# Redesigning a 70-residue minibinder against a Chitinimonas oxidase-family domain

The target is a putative pyridoxamine 5'-phosphate oxidase domain-containing protein from the bacterium Chitinimonas; the sequence may be one domain of a longer protein. The family is named for an enzyme that makes the active form of vitamin B6.

Target sequence: MFIAVSQVGRARYHRLAMPTAALLTDDLIAFLQGGRLLTVASCDAFHSPALAPAIGCEVAHDRSSLTVLLARSQAGRLLADVAANGGLTLLCSQAGQSLRLQIKGRDAREVAIGAAERALLARQREALAAELLPLGFATAYGYALCDCPVDELLGLRFTPCEVLRPLAGMPNSHGYRS

Starting binder sequence: EKTHRFKLPEEFGNDDPNRFYVFLHAPVKATVEVKDGVVTVRVAKKDADKPFFVVVYDTRDGLIAPFLAK

The two are predicted to dock like this:
């Protein structure tokens, strides 16, 4: 396993540069499979970003790829960016906590969604609603974050090429007192 | 109107106010500003009691961070 520590801004991150299967460790998969807030980002040829909410994340059995689930109506320009350049960043975070991961791919593509992906989405929606409840969000709010008509559901699949994980002990506060 | 303020994590740069993109993960209307390493989000009175998430993307370093507004 090859591990490199690098600085980004004023802080250090663990950047993992190794074969795709080794990037998705057991602890990362457990984190991804929880009730997590998911956001995807793309860039166009002019380096202008597009962001969209995601509602599920599937890890391939052999750990070779991730498939992120989202509503087509929520994707905006992101689908066109991905079609043009394959670039995608997934932010996966535990709501209200400092724990987060960024996972990057360069080969993202739209894929078909079937019954297995819909079942996964249902499980992850329940997990997210449960995670949000102690933070003061009603269960209906958590369900609404993940609500997607069947005909709008799409998947973006990519090979992880980089994982960014902040060093332990760095807070990710939800605000400063002013 | 209600105002939320979040300090960017220290790994984010703050030398160019145009480097950030702010995405709201919520059904609220709000205005946003990033200045001097602080994200300010202002929501209308009718939405002041609704919690939501804010996501800030640093386009120069490719870093993304979420915040909880309650």
């Amino acid at each position: 396993m090859f591990i490199a520590v690098s600085q980004v801004g004023r802080a250090r991150y663990h950047r993992l540069a190794m074969p795709t299967a080794a990037l998705l460790t057991d602890d990362l998969i457990a984190f991804l499979q929880g009730g997590r807030l998911l956001t995807v980002a793309s860039c166009d040829a002019f380096h202008s970003p597009a962001l969209a909410p995601a509602i599920g994340c599937e890890v391939a059995h052999d750990r070779s790829s991730l498939t992120v689930l989202l509503a087509r109506s929520q994707a905006g320009r992101l689908l066109a960016d991905v079609a043009a350049n394959g670039g995608l960043t997934l932010l996966c975070s535990q709501a209200g906590q400092s724990l987060r991961l960024q996972i990057k791919g360069r080969d993202a593509r739209e894929v078909a969604i079937g019954a297995a992906e819909r079942a996964l989405l249902a499980r992850q929606r329940e997990a997210l609603a449960a995670e949000l409840l102690p933070l003061g969000f009603a269960t209906a709010y958590g369900y609404a974050l993940c609500d997607c008509p069947v005909d709008e559901l799409l998947g973006l699949r990519f090979t992880p090429c980089e994982v960014l994980r902040p060093l332990a002990g760095m807070p990710n506060s939800h605000g400063y007192r002013s | 109107e209600k105002t939320h303020r979040f300090k960017l994590p220290e790994e984010f740069g703050n030398d160019d106010p145009n480097r950030f993109y702010v995405f709201l993960h919520a059904p609220v209307k709000a205005t946003v500003e990033v200045k001097d390493g602080v994200v300010t989000v202002r929501v209308a009175k009718k939405d002041a009691d609704k919690p939501f998430f804010v996501v800030v993307y640093d386009t120069r370093d490719g870093l993304i961070a979420p915040f909880l507004a309650k």

Nothing here was tested at the bench: the structures, and every judgement about binding, come from computation.

The site is largely greasy. Target strands supply Leu37, Leu38, Ala41, Pro49, Ala50, Leu51, Ala52, Pro53 and Leu91, and helices add Leu132, Tyr141, Ala144 and Leu145. Polar features interrupt this surface, chiefly Thr39, Arg100 and Gln102.

In the starting model, binder Tyr21, Phe23 and Tyr57 covered the target's Pro49–Leu51 stretch. Binder Phe53 sat by target Leu37, Leu132 and Phe137, and binder Ile64 lay near target Leu91 and Gln102. Binder Glu11 formed a salt bridge with target Arg100.

Each design below altered the running best, meaning the best design found up to that point, and was compared with it.

## Alanine 26 to glutamine and proline 27 to glycine

This pair of loop substitutions was predicted to bind better than the starting design, and both were carried forward. Ala26 and Pro27 had each only grazed target Tyr141. Gln26 now rested against target Leu145, while Gly27 made no steady contact. Elsewhere, binder His25 gained a hydrogen bond with target Thr39. The longer side chain at 26 probably helped by reaching Leu145, but the two changes were never separated.

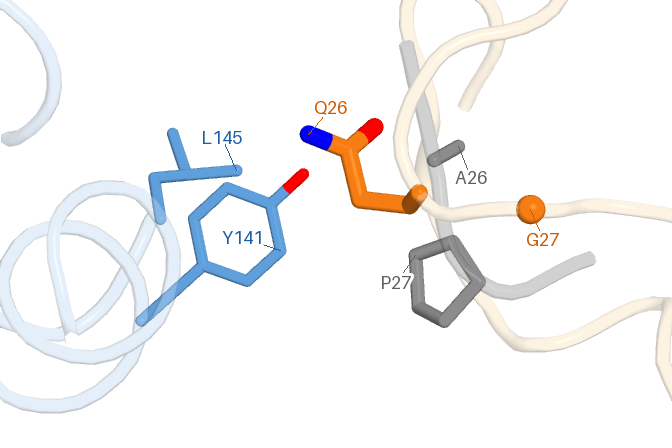
Alanine 26 to glutamine and proline 27 to glycine near target Tyr141 and Leu145, with old side chains in gray, new ones in orange and the target in blue. Each close-up shows one of several predicted models, with close polar atoms joined by dashes; some don't hold up in repeat predictions, and the text doesn't count them.

## Leucine 63 to lysine

Leucine 63 to lysine, on the binder's last strand, was predicted to bind far worse, so the running best stayed as it was. Leu63 had nestled against target Val8 and Tyr13. With lysine there, the model could not settle on a reliable placement for the binder. The likely reason is that a charged side chain is poorly suited to a contact that leucine made through its nonpolar surface.

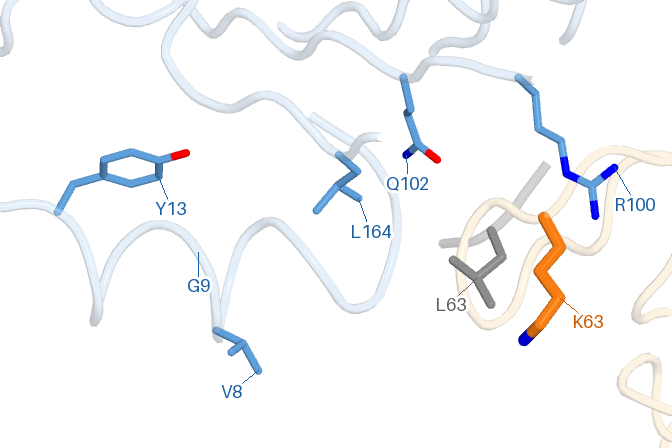
Leucine 63 to lysine, with target Val8, Tyr13 and neighboring residues.

## Tyrosine 21 to glutamate

Tyrosine 21 to glutamate, on the second strand, was predicted to bind worse, and the running best was kept. Tyr21 had covered target Pro49 and Leu51; Glu21 kept only Pro49. Binder Phe23 also lost target Thr39 and Ala52, though binder Pro9 gained Arg100. Exchanging a broad aromatic ring for a smaller, charged side chain probably weakened the greasy contact with Leu51.

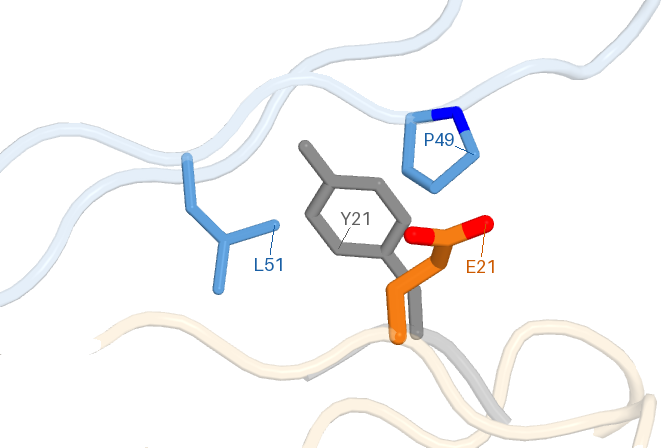
Tyrosine 21 to glutamate beside target Pro49 and Leu51.

## Leucine 63 to tryptophan

Leucine 63 to tryptophan was predicted to be harmful, and by a large margin; the running best did not change. Leu63's contacts with target Val8 and Tyr13 disappeared. Trp63 lay against target Leu91 instead, and the whole binder took up a different position. Tryptophan is nonpolar enough for this surface, so its bulk is the likelier problem.

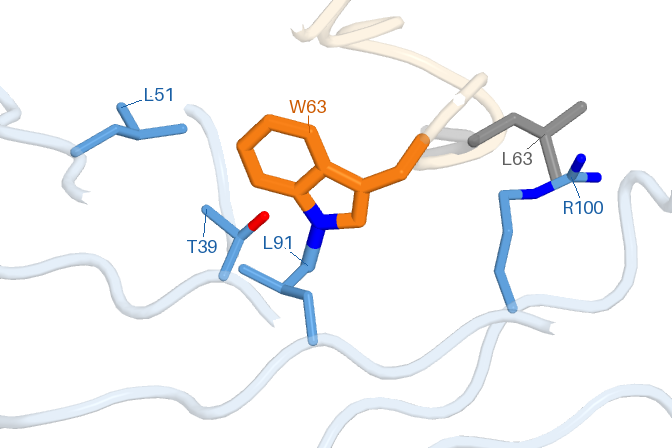
Leucine 63 to tryptophan near target Thr39, Leu51, Leu91 and Arg100, with the old binder laid onto the new pose.

## Valine 55 to threonine

Valine 55 to threonine, in the fifth strand, was predicted to bind far better and became part of the running best. Val55 had only brushed target Thr39, Leu51 and Leu91. Thr55 formed a hydrogen bond with target Thr39 and sat firmly against Thr39 and Leu51. Some contacts of binder Phe23 and His25 were lost, while binder Pro9, Pro66 and Leu68 gained others. Threonine is close to valine in size but adds a hydroxyl, which probably suits the polar Thr39.

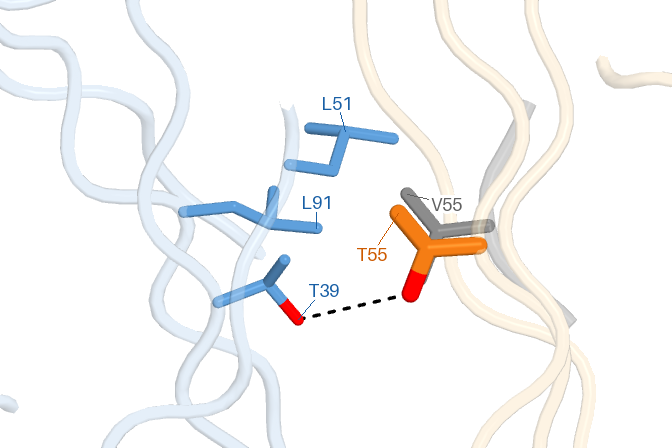
Valine 55 to threonine beside target Thr39, Leu51 and Leu91.

## Glutamate 10 to asparagine, phenylalanine 12 to histidine, phenylalanine 52 to aspartate and phenylalanine 53 to tyrosine

Together these four substitutions were predicted to bind far worse, and none was kept. Before the change, Phe53 lay against target Leu37. Glu10 and Phe12 merely skimmed target Arg10, with Phe12 also near Arg100, and Phe52 lightly met Tyr141. The altered binder had no dependable placement, so its contacts cannot show which substitution did the damage.

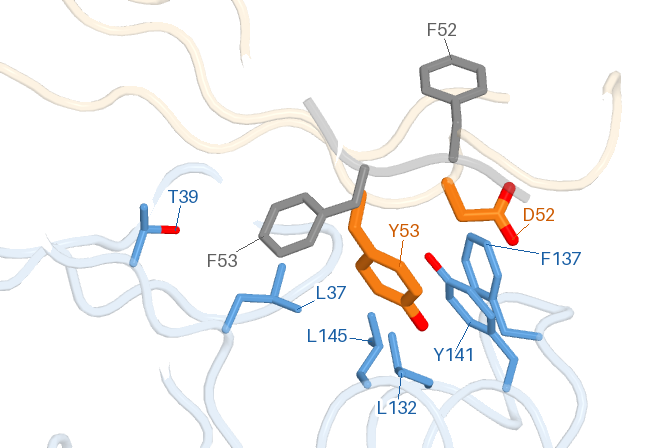
Phenylalanine 52 to aspartate and phenylalanine 53 to tyrosine near target Leu37, Leu132 and Tyr141, with the variant laid onto the earlier design's pose.

## Tyrosine 21 to glutamate, with threonine at 55

Tyrosine 21 to glutamate, now made alongside Thr55, was predicted to bind far worse, and Tyr21 remained in the running best. In this background Tyr21 touched target Pro49, Ala50 and Leu51, and Glu21 held on to Pro49 alone. As before, the loss of nonpolar contact is the probable cause, though it does not explain why the predicted penalty was larger this time.

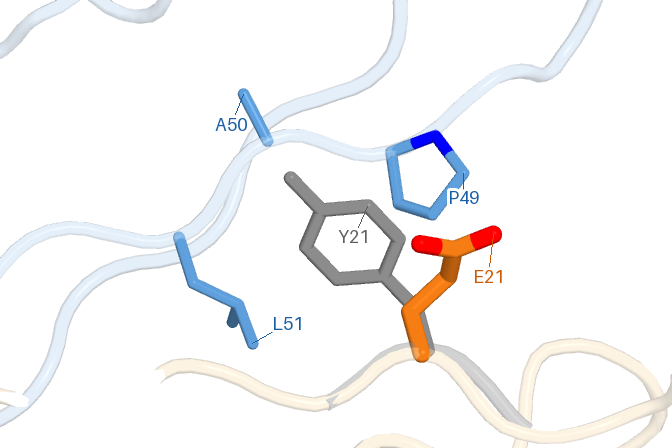
Tyrosine 21 to glutamate beside target Pro49, Ala50 and Leu51.

## Tyrosine 21 to glutamate, threonine 31 to glutamate, phenylalanine 53 to methionine and isoleucine 64 to methionine

This set was predicted to bind better, and all four substitutions entered the running best. Glu21 again kept only target Pro49, and residue 31 had no steady target contact before or after. Met53 kept Leu37 and added Pro53. The widest gain was at 64: isoleucine had met target Thr89, Leu91 and Gln102, and methionine added Ala41 and Leu51. The backbone at 64 kept its hydrogen bond to Gln102 and gained one to Arg100.

Since Glu21 alone had just been predicted to be harmful, its value here depended on its companions. Methionine's long, flexible side chain may explain the broader reach at 64, but no design isolated it.

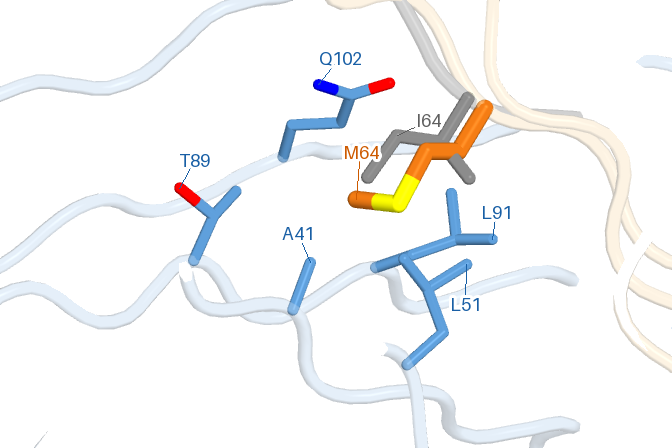
Isoleucine 64 to methionine among target Ala41, Leu51, Thr89, Leu91 and Gln102.

## Proline 51 to isoleucine

Proline 51 to isoleucine, in a loop, was predicted to be harmless, binding about as well as the running best, which was left unchanged. Pro51 touched target Tyr141 and Ala144; Ile51 kept both and added Leu145. Both residues are nonpolar, which probably explains why this surface accepted either one.

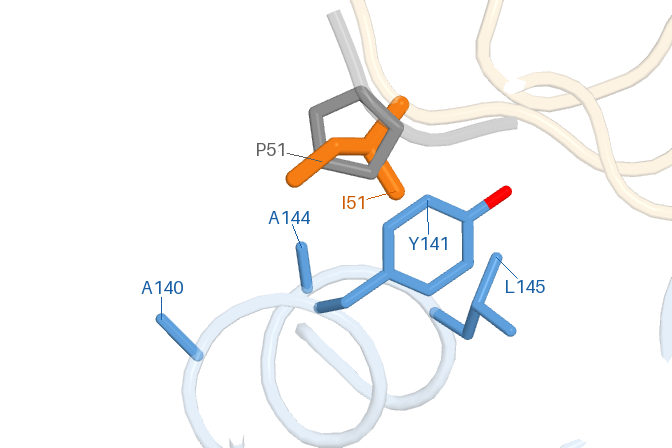
Proline 51 to isoleucine near target Tyr141, Ala144 and Leu145.

## Glycine 13 to tyrosine, glutamine 26 to tyrosine, methionine 53 to valine and alanine 69 to valine

The combination was predicted to bind far worse, and the running best stood. Gln26 had rested on target Leu145 while its backbone bonded to Gln74. Met53 had covered Leu37 and Pro53, the backbone of Ala69 had bonded to Tyr141, and Gly13 had just grazed Arg10. No trustworthy placement emerged for the new binder, leaving the fault unassigned among the four.

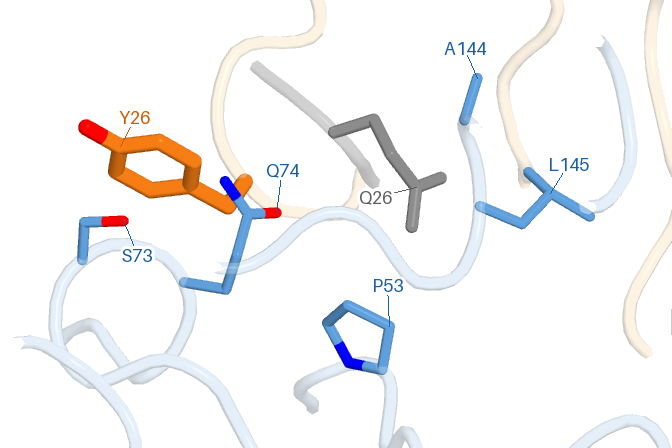
Glutamine 26 to tyrosine near target Gln74, Ala144 and Leu145, with the variant laid onto the earlier design's pose.

## Phenylalanine 12 to tryptophan, tyrosine 57 to glutamine, methionine 64 to glutamine and alanine 69 to lysine

These substitutions were jointly predicted to be very harmful, and none was carried forward. Tyr57 had covered target Pro49 and Leu51, and Met64 had spanned Ala41, Leu51, Thr89, Leu91 and Gln102. Again the model gave no clear placement. Putting polar glutamine at two greasy contact positions is a plausible cause, but the changes at 12 and 69 could also have contributed.

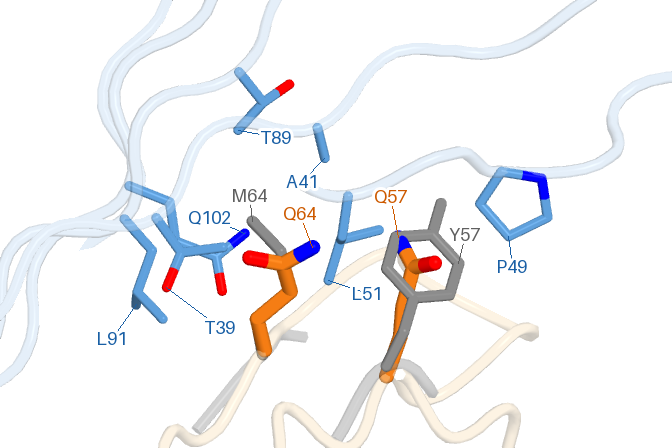
Tyrosine 57 to glutamine and methionine 64 to glutamine near target Pro49, Leu51 and Leu91, with the variant laid onto the earlier design's pose.

## Glutamate 11 to aspartate, glutamate 21 to phenylalanine, histidine 25 to leucine and phenylalanine 52 to leucine

This design was predicted to bind far worse, so the running best was retained. Asp11 preserved the salt bridge with target Arg100 but lost contact with Tyr13. Phe21 no longer met Pro49, and Leu25 lost Leu51, Ala52 and Pro53. The backbone bond from 52 to Tyr141 survived. The binder also moved on the target, which may account for several of the losses; the contacts do not single out a culprit.

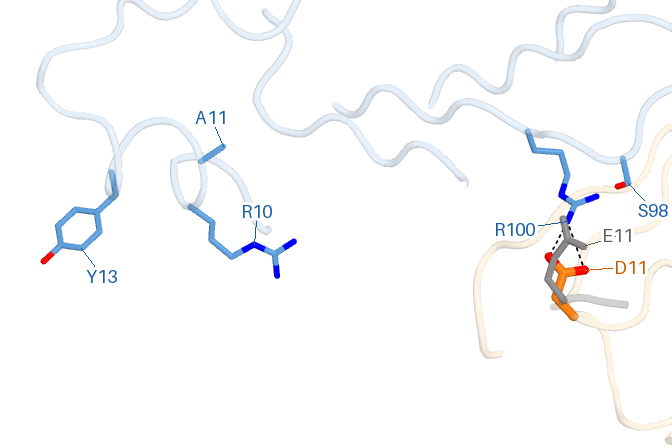
Glutamate 11 to aspartate near target Arg10, Tyr13 and Arg100.

## Leucine 63 to proline and leucine 68 to isoleucine

The pair was predicted to bind far worse, and neither substitution was kept. Pro63 gave up target Val8 and Tyr13 for Leu91. Ile68 kept all of Leu68's partners: Leu37, Leu132, Phe137 and Tyr141. The binder shifted, and the salt bridge between binder Glu11 and target Arg100 was lost. Proline often disrupts strands, so it is the likelier source of trouble, though the pair was not split.

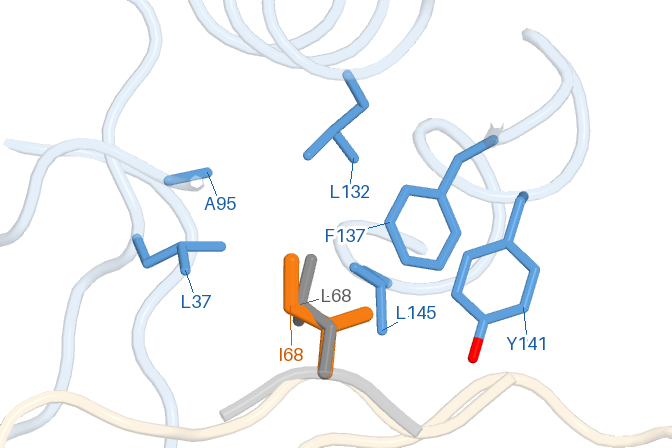
Leucine 68 to isoleucine among target Leu37, Leu132, Phe137 and Tyr141.

## Asparagine 14 to aspartate

Asparagine 14 to aspartate was predicted to make no real difference, and the running best stayed put. This loop residue had barely approached target Arg10, and the aspartate made no steady contact. The position probably lies too far from the target to matter much.

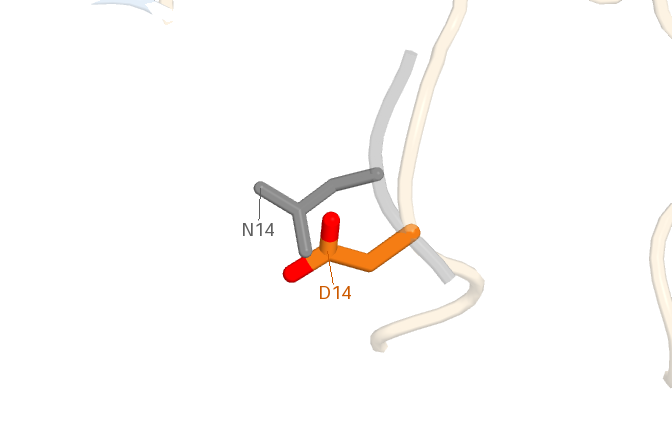
Asparagine 14 to aspartate, with no target residue close enough to be drawn.

## Glutamate 10 to alanine, phenylalanine 52 to histidine, leucine 63 to lysine and methionine 64 to isoleucine

The result was predicted to bind far worse, and the running best survived. Lys63 lost target Val8 and Tyr13. Ile64 kept only Leu91 of Met64's five side-chain partners, and the backbone bonds there to Arg100 and Gln102 disappeared. His52 retained its backbone bond to Tyr141. Lysine at 63 had already been predicted to be harmful alone, so its charge probably contributed here, but the others cannot be cleared.

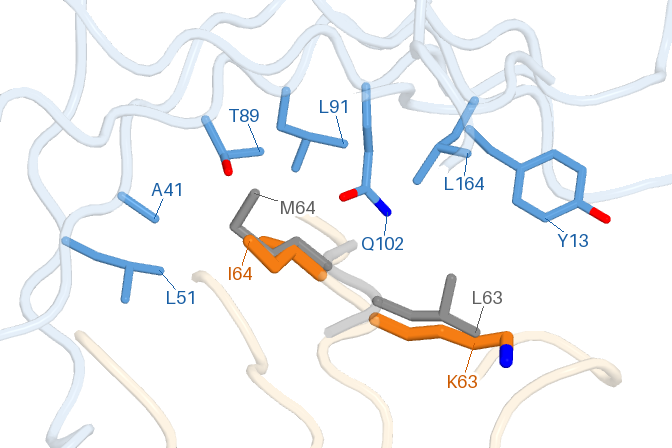
Leucine 63 to lysine and methionine 64 to isoleucine near target Tyr13, Ala41, Leu51 and Leu91.

## Glutamate 10 to glutamine and methionine 64 to serine

Predicted binding was far worse with this pair, and the running best did not change. Gln10 gained a backbone hydrogen bond to target Arg10. Ser64, however, only brushed Leu91, Ser98 and Arg100, and the salt bridge from binder Glu11 to Arg100 was lost. Serine is probably too small and polar to replace methionine's nonpolar cover, although the pair was tested only together.

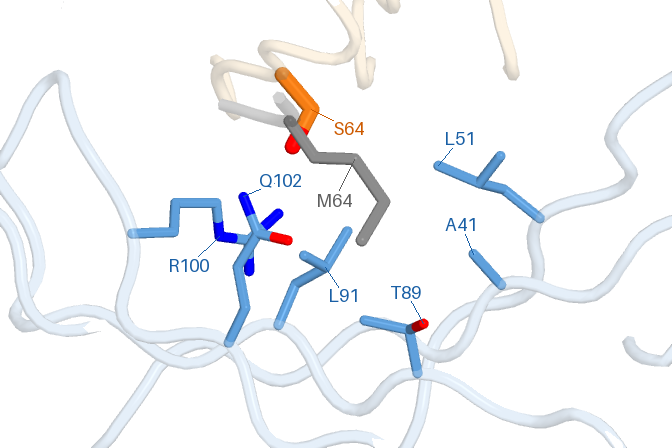
Methionine 64 to serine among target Ala41, Leu51, Leu91 and Arg100.

## Proline 9 to glutamate, glutamate 11 to tyrosine, histidine 25 to glutamate and leucine 63 to alanine

This group was predicted to be strongly harmful, and all four were dropped. Glu9 lost target Arg100. Tyr11 still lay against Arg100 and bonded to it through its backbone, but the salt bridge was gone. Glu25 left Leu51, Ala52 and Pro53, and Ala63 scarcely met Tyr13. The binder shifted too. Losing the charge pairing at 11 and nonpolar bulk at 63 may both have hurt; their shares are unknown.

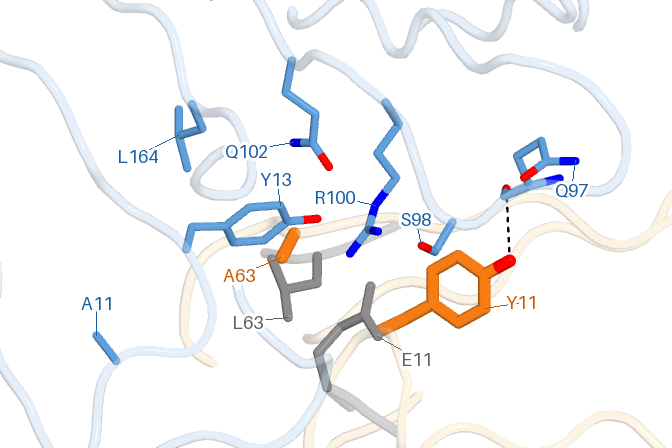
Glutamate 11 to tyrosine and leucine 63 to alanine near target Tyr13, Ser98 and Arg100.

## Threonine 55 to leucine, tyrosine 57 to isoleucine, aspartate 61 to tyrosine and glycine 62 to serine

Here too, binding was predicted to be far worse, and the running best was kept. Leu55 still covered target Thr39 and Leu51 but lost the hydrogen bond with Thr39. Ile57 kept Pro49 and Leu51, Tyr61 gained firmer contact with Val8 and Gly9, and Ser62 kept its backbone bond to Gln102. The missing hydrogen bond is the clearest loss, and probably mattered, but it may not explain the whole drop.

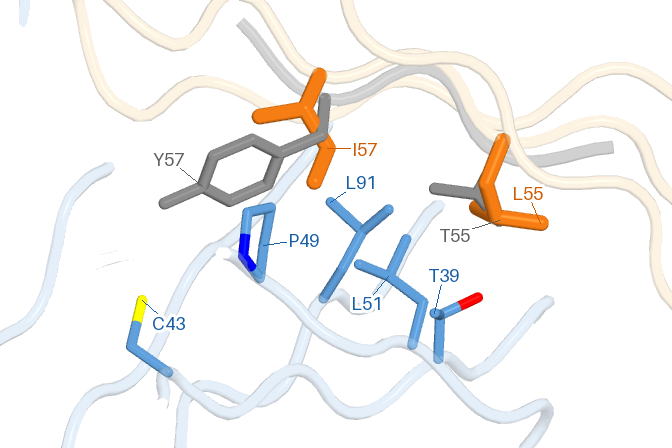
Threonine 55 to leucine and tyrosine 57 to isoleucine near target Thr39, Pro49 and Leu51.

## The best design overall

The best design combined Gln26, Gly27 and Thr55 with Glu21, Glu31, Met53 and Met64. It was predicted to bind far better than the starting design.

Final binder sequence: EKTHRFKLPEEFGNDDPNRFEVFLHQGVKAEVEVKDGVVTVRVAKKDADKPFMVTVYDTRDGLMAPFLAK

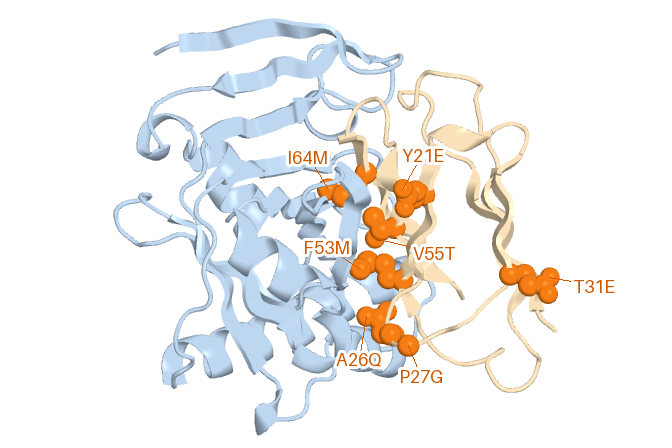
The whole final complex, with the target in pale blue, the binder in pale orange and the side chains that differ from the start shown as orange spheres.

## What this target wants from a binder

The predictions favor a mostly nonpolar binder face with a few well-placed polar contacts. The clearest lesson is at binder 55, where threonine meets target Thr39 and Leu51. Valine was predicted to be much weaker there, and leucine appeared only in a poor combination.

Binder 63 favors leucine against target Val8 and Tyr13. Lysine and tryptophan were each predicted to be harmful alone, and proline and alanine fared badly in company. Charge and excess bulk are best avoided here.

Binder 64 appears to favor a long, flexible, nonpolar side chain. Methionine arrived in a successful group, while glutamine, isoleucine and serine each appeared in failing ones, so this preference is likely but not isolated. Methionine at 53 carries the same doubt.

For target Arg100, an acidic residue at binder 11 is a sensible choice. Keeping the salt bridge was not enough by itself, however, since the design with aspartate still did poorly alongside other changes.

Binder 21 depends on context: glutamate was predicted to be harmful alone, yet belonged to the best design. Binder 51 accepts proline or isoleucine, and 14 tolerates asparagine or aspartate, so neither looks like a place to seek large gains. Where several substitutions failed together, as at 12, 52, 57 and 69, the safest course is to keep the existing residue and test changes singly.